Side-chain substitutions in a minibinder designed against a Sen15 domain protein

The target is a tRNA-splicing endonuclease subunit Sen15 domain-containing protein from Cunninghamellaceae.

Target sequence: MSALLTSQYNNVQTLALQFPETSALILQVYQDLALNKQWKTIQPISIPDLQTCVLHCREPGSDWLVIVPIRHDQELSLNKITQTFGILENTQLAENIPFKKLTFGIVARDSTVLYYHISKDLVPPKEH

Starting binder sequence: NKKKKIYYHITAEKPDDSKNSKKKKELLLEILPRLKKIFIEAEEEKDDDDDDVEIIVRFEIKN

Every structure and every effect on binding described here comes from computation, and none from experiment.

The first variant changes binder glutamate 13 to methionine and leucine 27 to arginine. Glu13 forms a salt bridge with target Lys37 and pairs its backbone with target Tyr115, while Leu27 rests on target Ala108, Thr112 and Leu114. The variant is predicted to weaken binding greatly. Met13 keeps the backbone pairing but loses the salt bridge, and Arg27 pairs with target Asp110 while approaching the like-charged Arg109. Either the lost charge or the added one may be responsible, and the starting design remains the running best.

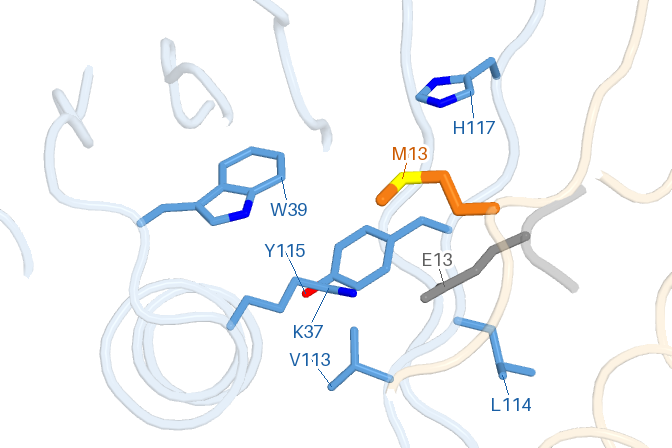
Glutamate 13 to methionine near target Lys37, Trp39 and Tyr115, with the old side chain gray, the new one orange and target residues blue. Dashes in these pictures mark polar contacts in a single prediction; the text counts only contacts that most of the models share.

Next, binder isoleucine 10 changes to threonine, leucine 28 to alanine, glutamate 30 to histidine and isoleucine 38 to tryptophan. On the target, Ile10 touches Ile118, Leu28 covers Leu114 and Tyr116, Glu30 hydrogen-bonds to His72, and Ile38 lies against Leu76, Ser77 and Leu78. This variant comes out far behind in the prediction, with no reliable placement on the target. It may remove too much nonpolar surface at positions 10 and 28 while crowding position 38.

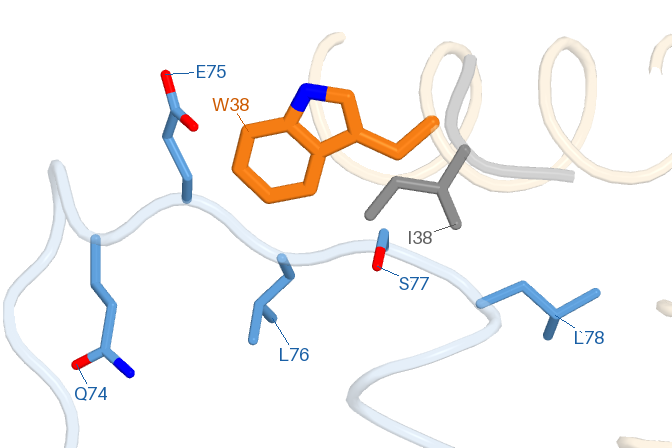
Isoleucine 38 to tryptophan beside target Leu76, Ser77 and Leu78.

Another variant takes binder isoleucine 10 to valine, leucine 29 to tyrosine, leucine 35 to phenylalanine and lysine 62 to arginine. Ile10 meets target Ile118 and Leu35 meets only target Tyr116; the other two make no lasting contact. The combination is predicted to strengthen binding and becomes the running best, carrying all four substitutions forward. Phe35 reaches target Leu76, Phe104, Ile106, Tyr116 and Ile118, whereas Val10 keeps the old contact, Tyr29 makes none and Arg62 nears the like-charged target Lys101. A larger, flat side chain filling this hydrophobic pocket is the likeliest explanation, although it is not tested alone.

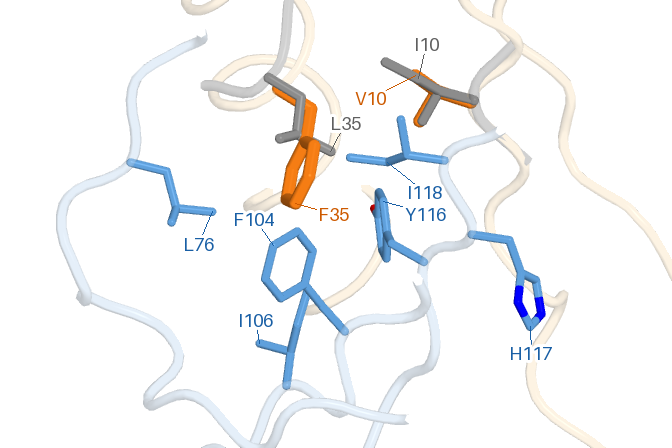
Leucine 35 to phenylalanine and isoleucine 10 to valine, with target Leu76, Phe104, Ile106, Tyr116 and Ile118.

On this background, binder lysine 5 changes to histidine, tyrosine 8 to threonine, leucine 27 to phenylalanine and leucine 32 to histidine. Lys5 grazes target Asp121 and Leu122, Tyr8 lies on target Leu78 and Lys120, Leu27 occupies its patch around target Leu114, and the Leu32 backbone hydrogen-bonds to target Tyr116. Predicted binding weakens sharply, and the complex cannot be modelled with confidence. Losing the ring at position 8 is one plausible cause, as is fitting rings into two leucine sites.

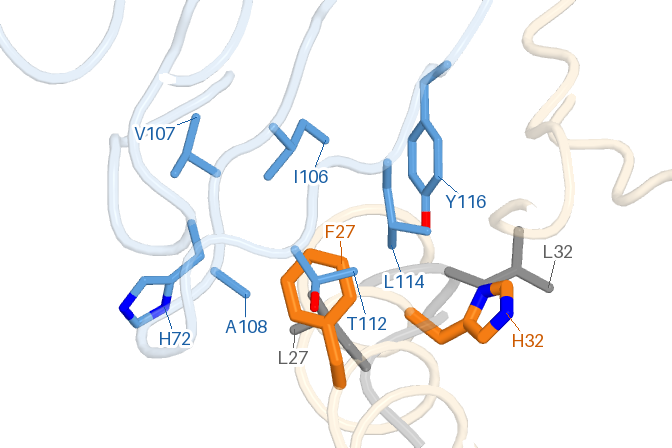
Leucine 27 to phenylalanine and leucine 32 to histidine near target Ala108, Thr112, Leu114 and Tyr116.

The following variant converts binder tyrosine 7 to tryptophan, phenylalanines 35 and 39 to tyrosine, and alanine 42 to threonine. Tyr7 pairs with the backbone of target Asp121 and touches Val123 and Pro124, Phe35 fills the pocket, and Phe39 and Ala42 meet target Leu78. The prediction puts it far behind, without a dependable bound structure. Three substitutions bring hydroxyl groups to hydrophobic contacts, where they would probably shed water without finding a new partner.

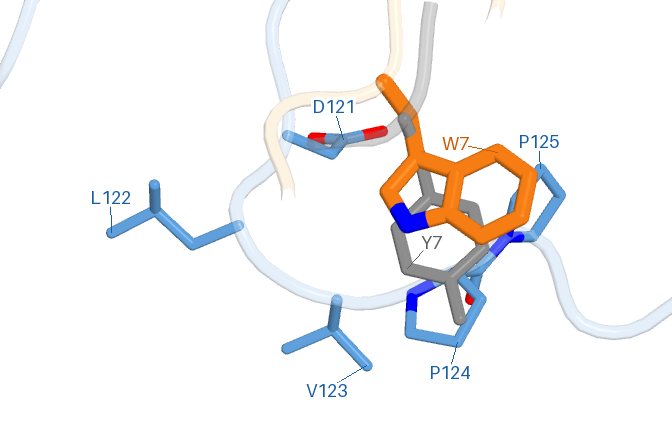
Tyrosine 7 to tryptophan beside target Asp121, Val123 and Pro124.

Binder lysine 4 to tyrosine is then combined with glutamate 13 to lysine, leucine 27 to threonine and leucine 28 to valine. Lys4 has no regular partner, Glu13 now bonds to target His117 as well as Lys37, and the leucines lie over target Leu114 and Tyr116. A large weakening of binding is predicted, and the binder's position becomes uncertain. Lys13 would face a like charge in target Lys37, and threonine and valine, which are shorter and less suited to helices than leucine, may pack poorly.

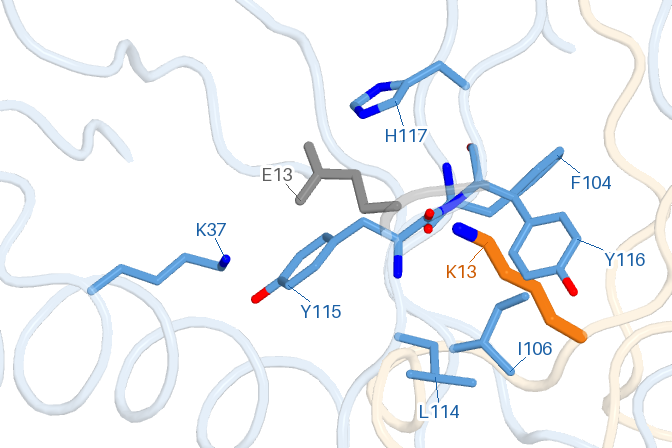
Glutamate 13 to lysine, laid onto the earlier design's pose, near target Lys37, Tyr115 and His117.

A pair of substitutions on the binder's first strand takes valine 10 to tyrosine and glutamate 13 to asparagine. Val10 touches target Ile118, and Glu13 engages target Lys37, Tyr115 and His117. The pair comes out far behind in the prediction. Tyr10 extends to target Leu78 and Ile81, but Asn13 only brushes the target, losing both the salt bridge and the backbone pairing. The bulky ring may lever the strands apart, or asparagine may be too short and neutral to hold this end.

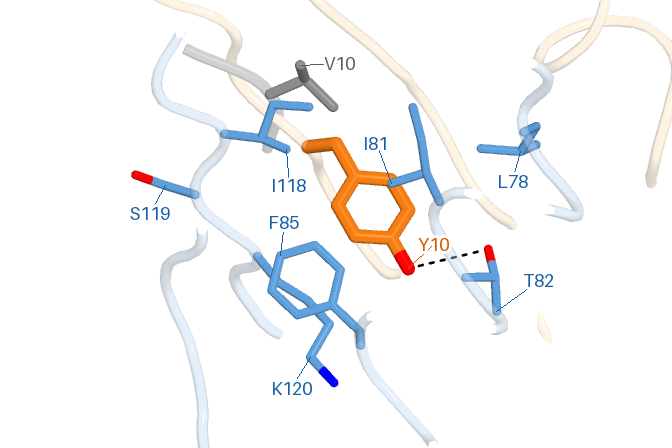
Valine 10 to tyrosine, with the old binder laid onto the new pose, near target Leu78, Ile81 and Ile118.

Elsewhere on the binder, lysine 5 changes to aspartate and lysine 24 to methionine. Lys5 lies loosely by target Asp121 and Leu122, and Lys24 touches target Thr112. These substitutions are predicted to weaken binding. Met24 adds contact with target Leu114, and Asp5 skims only Leu122. The contacts do not explain the decline, though removing positive charge near target Asp110 and Asp121 could contribute.

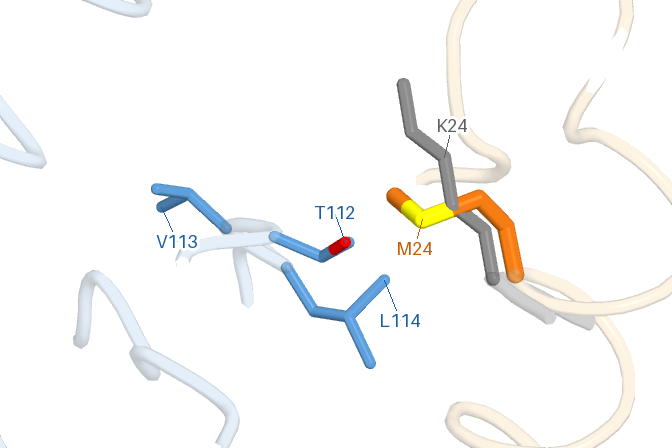
Lysine 24 to methionine beside target Thr112 and Leu114.

Within the binder helix, lysine 24 is next changed to leucine and isoleucine 31 to proline. Lys24 rests on target Thr112, and Ile31 sits against target His72, Ile106 and Tyr116. The variant falls far behind in the prediction and has no trustworthy docked arrangement. Proline lacks the amide hydrogen needed for helical hydrogen bonding, so it probably distorts the helix where it meets the target.

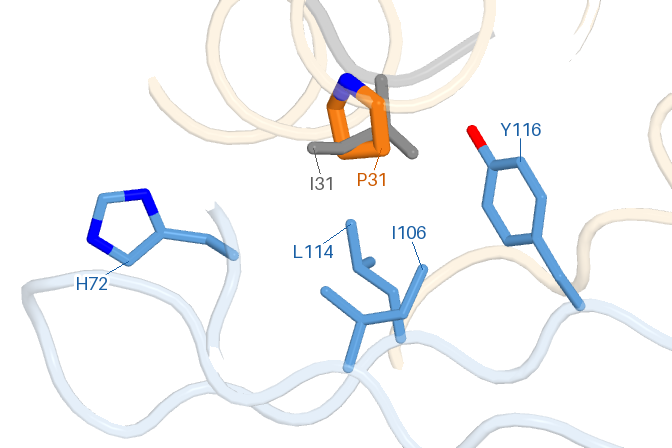
Isoleucine 31 to proline near target His72, Ile106 and Tyr116.

A further variant changes binder lysine 4 to isoleucine, tyrosine 7 to asparagine, glutamate 13 to phenylalanine and arginine 62 to glycine. Tyr7 and Glu13 hold opposite ends of the paired strand, at target Asp121 and Tyr115; Lys4 is free and Arg62 lies near target Lys101. Binding is predicted to be much weaker, with no well-defined complex. Removing the ring at one end and the charge at the other may loosen the whole strand.

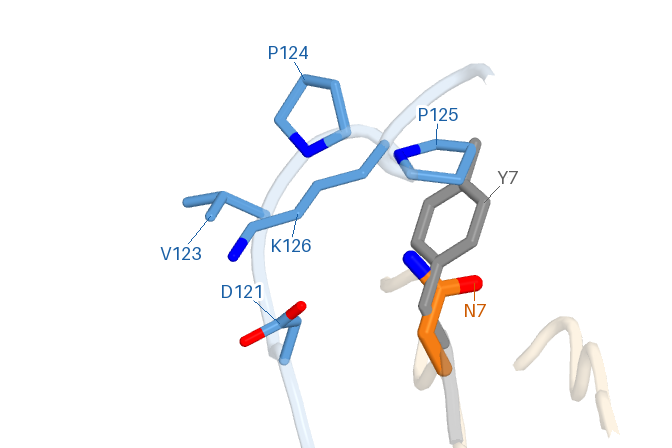
Tyrosine 7 to asparagine beside target Asp121, Val123 and Pro124.

Binder threonine 11 to asparagine, alanine 12 to proline, glutamate 13 to methionine and arginine 62 to tyrosine come next. The first three run along target His117, Tyr116 and Tyr115, and Arg62 neighbors target Lys101. This set comes out behind in the prediction. The strands stay paired and Met13 lies on target Lys37 and Trp39, but its polar side-chain bonds are gone, and Tyr62 has no partner. Binder Leu28 and Leu32 also lose their backbone bonds to target Tyr116, so the cost may be shared between strand and helix.

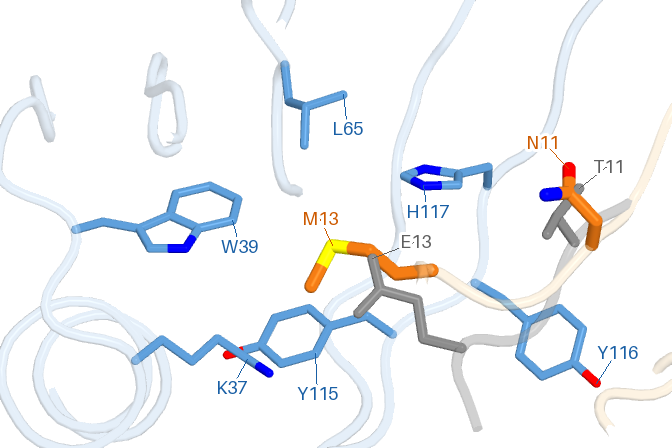
Glutamate 13 to methionine and threonine 11 to asparagine near target Lys37, Trp39, Tyr115 and His117.

The next variant takes binder glutamate 13 to tyrosine, leucine 28 to arginine, isoleucine 31 to leucine and phenylalanine 39 to leucine. Glu13 bridges to target Lys37, Leu28 and Ile31 flank target Tyr116, and Phe39 touches target Leu78. The predicted result is a severe weakening of binding, and no convincing complex emerges. Arginine would bring a charge to a largely nonpolar surface, which may compound the loss of the salt bridge.

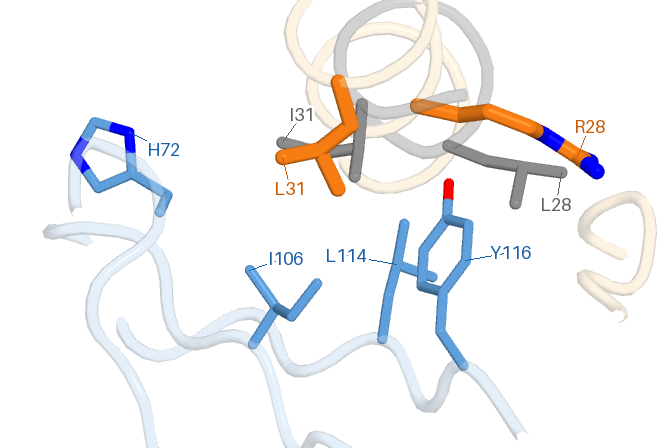
Isoleucine 31 to leucine and leucine 28 to arginine near target Ile106, Leu114 and Tyr116.

Along the binder helix, lysine 24 changes to histidine, leucine 27 to tyrosine, phenylalanine 35 to methionine and isoleucine 38 to phenylalanine. In that order, the old residues meet target Thr112, the Leu114 patch, the pocket and the stretch from Leu76 to Ile81. Together they come out far behind in the prediction. His24 still touches target Thr112, but Tyr27 retains only Ala108, Met35 only Ile106 and Tyr116, and Phe38 loses Leu78. An underfilled pocket with larger rings on either side probably seats the helix badly.

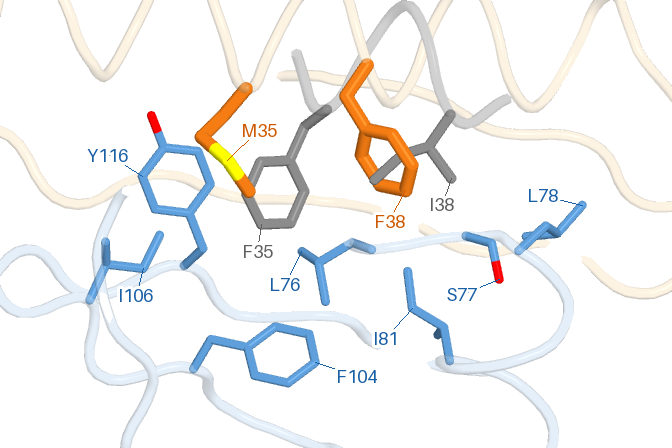
Phenylalanine 35 to methionine and isoleucine 38 to phenylalanine near target Leu76, Leu78, Phe104 and Tyr116.

Another combination changes binder lysine 5 to tryptophan, threonine 11 to glutamate, arginine 34 to glutamate and phenylalanine 35 to tyrosine. Lys5 is peripheral, Thr11 pairs with target His117, Arg34 hydrogen-bonds to the backbone of target His72 and Gln74, and Phe35 occupies the pocket. It is predicted to weaken binding greatly, leaving the binding mode unresolved. Glutamate cannot donate hydrogen bonds as arginine does and would lie near target Asp73, while Tyr35 again risks burying a hydroxyl.

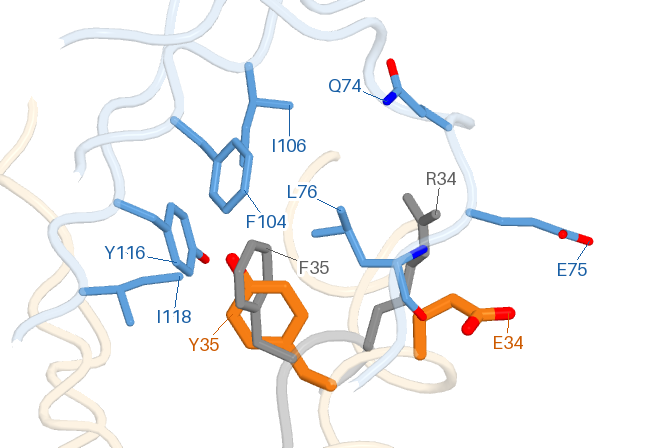
Phenylalanine 35 to tyrosine and arginine 34 to glutamate near target Gln74, Leu76, Phe104 and Ile106.

Binder tyrosines 7 and 8 are then both changed to phenylalanine, with valine 10 to serine and phenylalanine 39 to leucine. Tyr7 touches target Val123 and Pro124, Tyr8 and Phe39 share target Leu78, and Val10 meets target Ile118. In the prediction this variant trails by a wide margin. Ser10 gains a hydrogen bond to target Tyr116, but Phe7 loses Pro124, and neither Phe8 nor Leu39 reaches Leu78. Uncovering that leucine may outweigh the added polar bond.

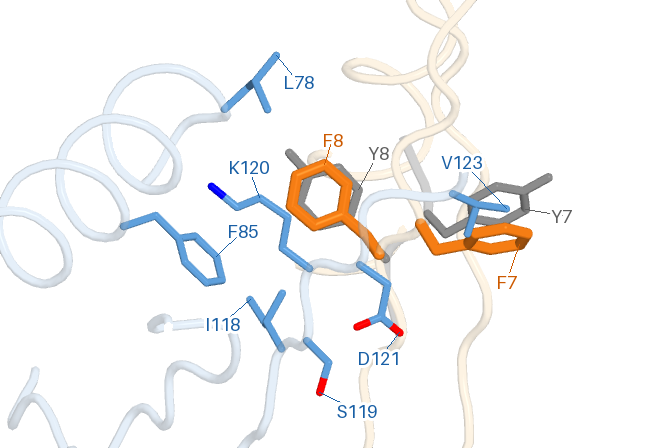
Tyrosines 7 and 8 to phenylalanine near target Leu78, Ile118, Lys120 and Val123.

The next set takes binder tyrosine 8 to tryptophan, histidine 9 to glutamine, aspartate 16 to lysine and arginine 58 to phenylalanine. Tyr8 lies on target Leu78 and Lys120, His9 pairs with the backbone of target Ser119, and the other two have no persistent contact. The variant comes out ahead in the prediction, and all four substitutions enter the running best. Trp8 keeps the old contacts and adds target Phe85 and Ile118, Gln9 preserves the pairing, and Lys16 and Phe58 stay clear of the target. Binder Tyr7 also gains a backbone bond to target Leu122. The broad indole ring, spanning a target helix and strand, is the probable contributor, though its effect is not isolated.

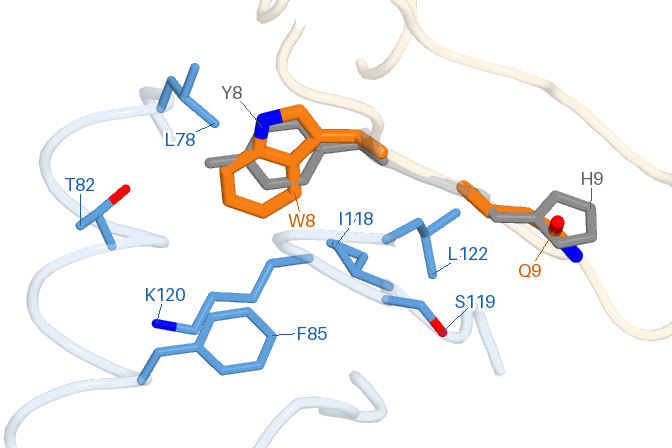
Tyrosine 8 to tryptophan and histidine 9 to glutamine near target Leu78, Phe85, Ile118 and Ser119.

On the new background, binder proline 33 changes to aspartate and binder lysine 37 to glutamine. Both lie in the helix, and neither touches the target consistently. Binding is predicted to strengthen, and both are retained in the running best. The new residues also make no contact, while binder Pro15 and Leu28 settle onto target Leu114 and some other helix contacts lapse. The contacts alone do not account for the gain, but removing a proline may let the helix form more regularly.

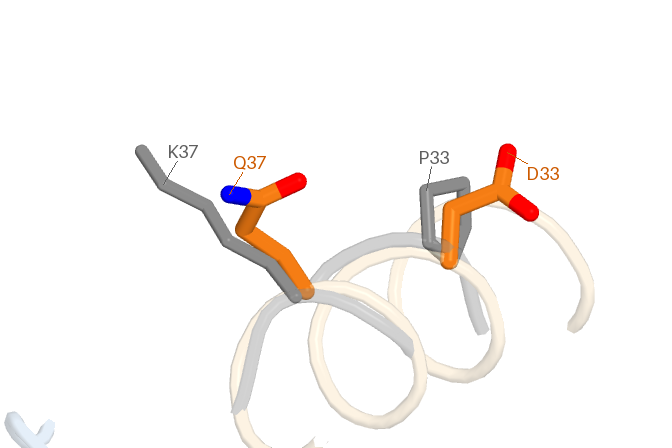
Proline 33 to aspartate and lysine 37 to glutamine, with no target residue close enough to be drawn.

This design is the best overall, with a confidently modelled interface and predicted binding far stronger than at the start. It carries Trp8, Gln9, Val10, Lys16, Tyr29, Asp33, Phe35, Gln37, Phe58 and Arg62.

Final binder sequence: NKKKKIYWQVTAEKPKDSKNSKKKKELLYEILDRFKQIFIEAEEEKDDDDDDVEIIVFFEIRN

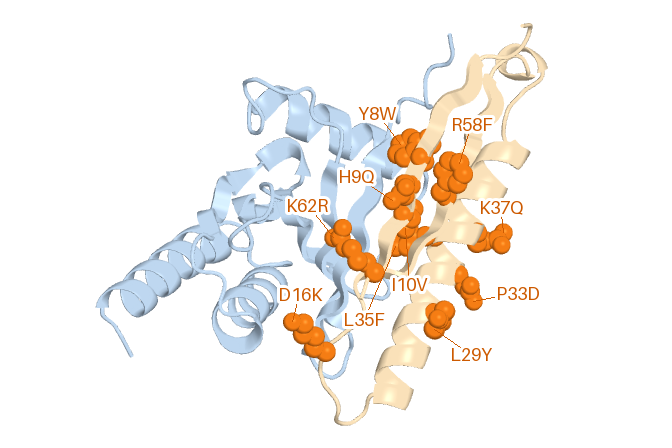
The whole final complex, with the target pale blue, the binder pale orange and the side chains that differ from the start as orange spheres.

Because every variant combines substitutions, preferences at single positions remain inferences. The predictions favor a binder strand, residues 7 to 13, that pairs with the target from Tyr115 to Leu122. It is best served by tyrosine at 7, tryptophan at 8 to reach target Leu78, Phe85 and Ile118, and a compact hydrophobic residue at 10. Glutamate is favored at 13, where every replacement belongs to a variant that falls behind, although the final model shows it bonding to target His117 without the Lys37 salt bridge.

On the binder helix, the predictions favor phenylalanine at 35 for the pocket formed by target Leu76, Phe104, Ile106, Tyr116 and Ile118. Around it they favor aliphatic residues at 27, 28, 31 and 32 over target Leu114, Ile106 and Tyr116, arginine at 34 for the backbone of target His72 and Gln74, and Ile38, Phe39 and Ala42 around target Leu78. They disfavor proline within the helix, hydroxyl or charged groups on its hydrophobic face, rings at 27 or 38, and smaller side chains at 8, 35 or 39.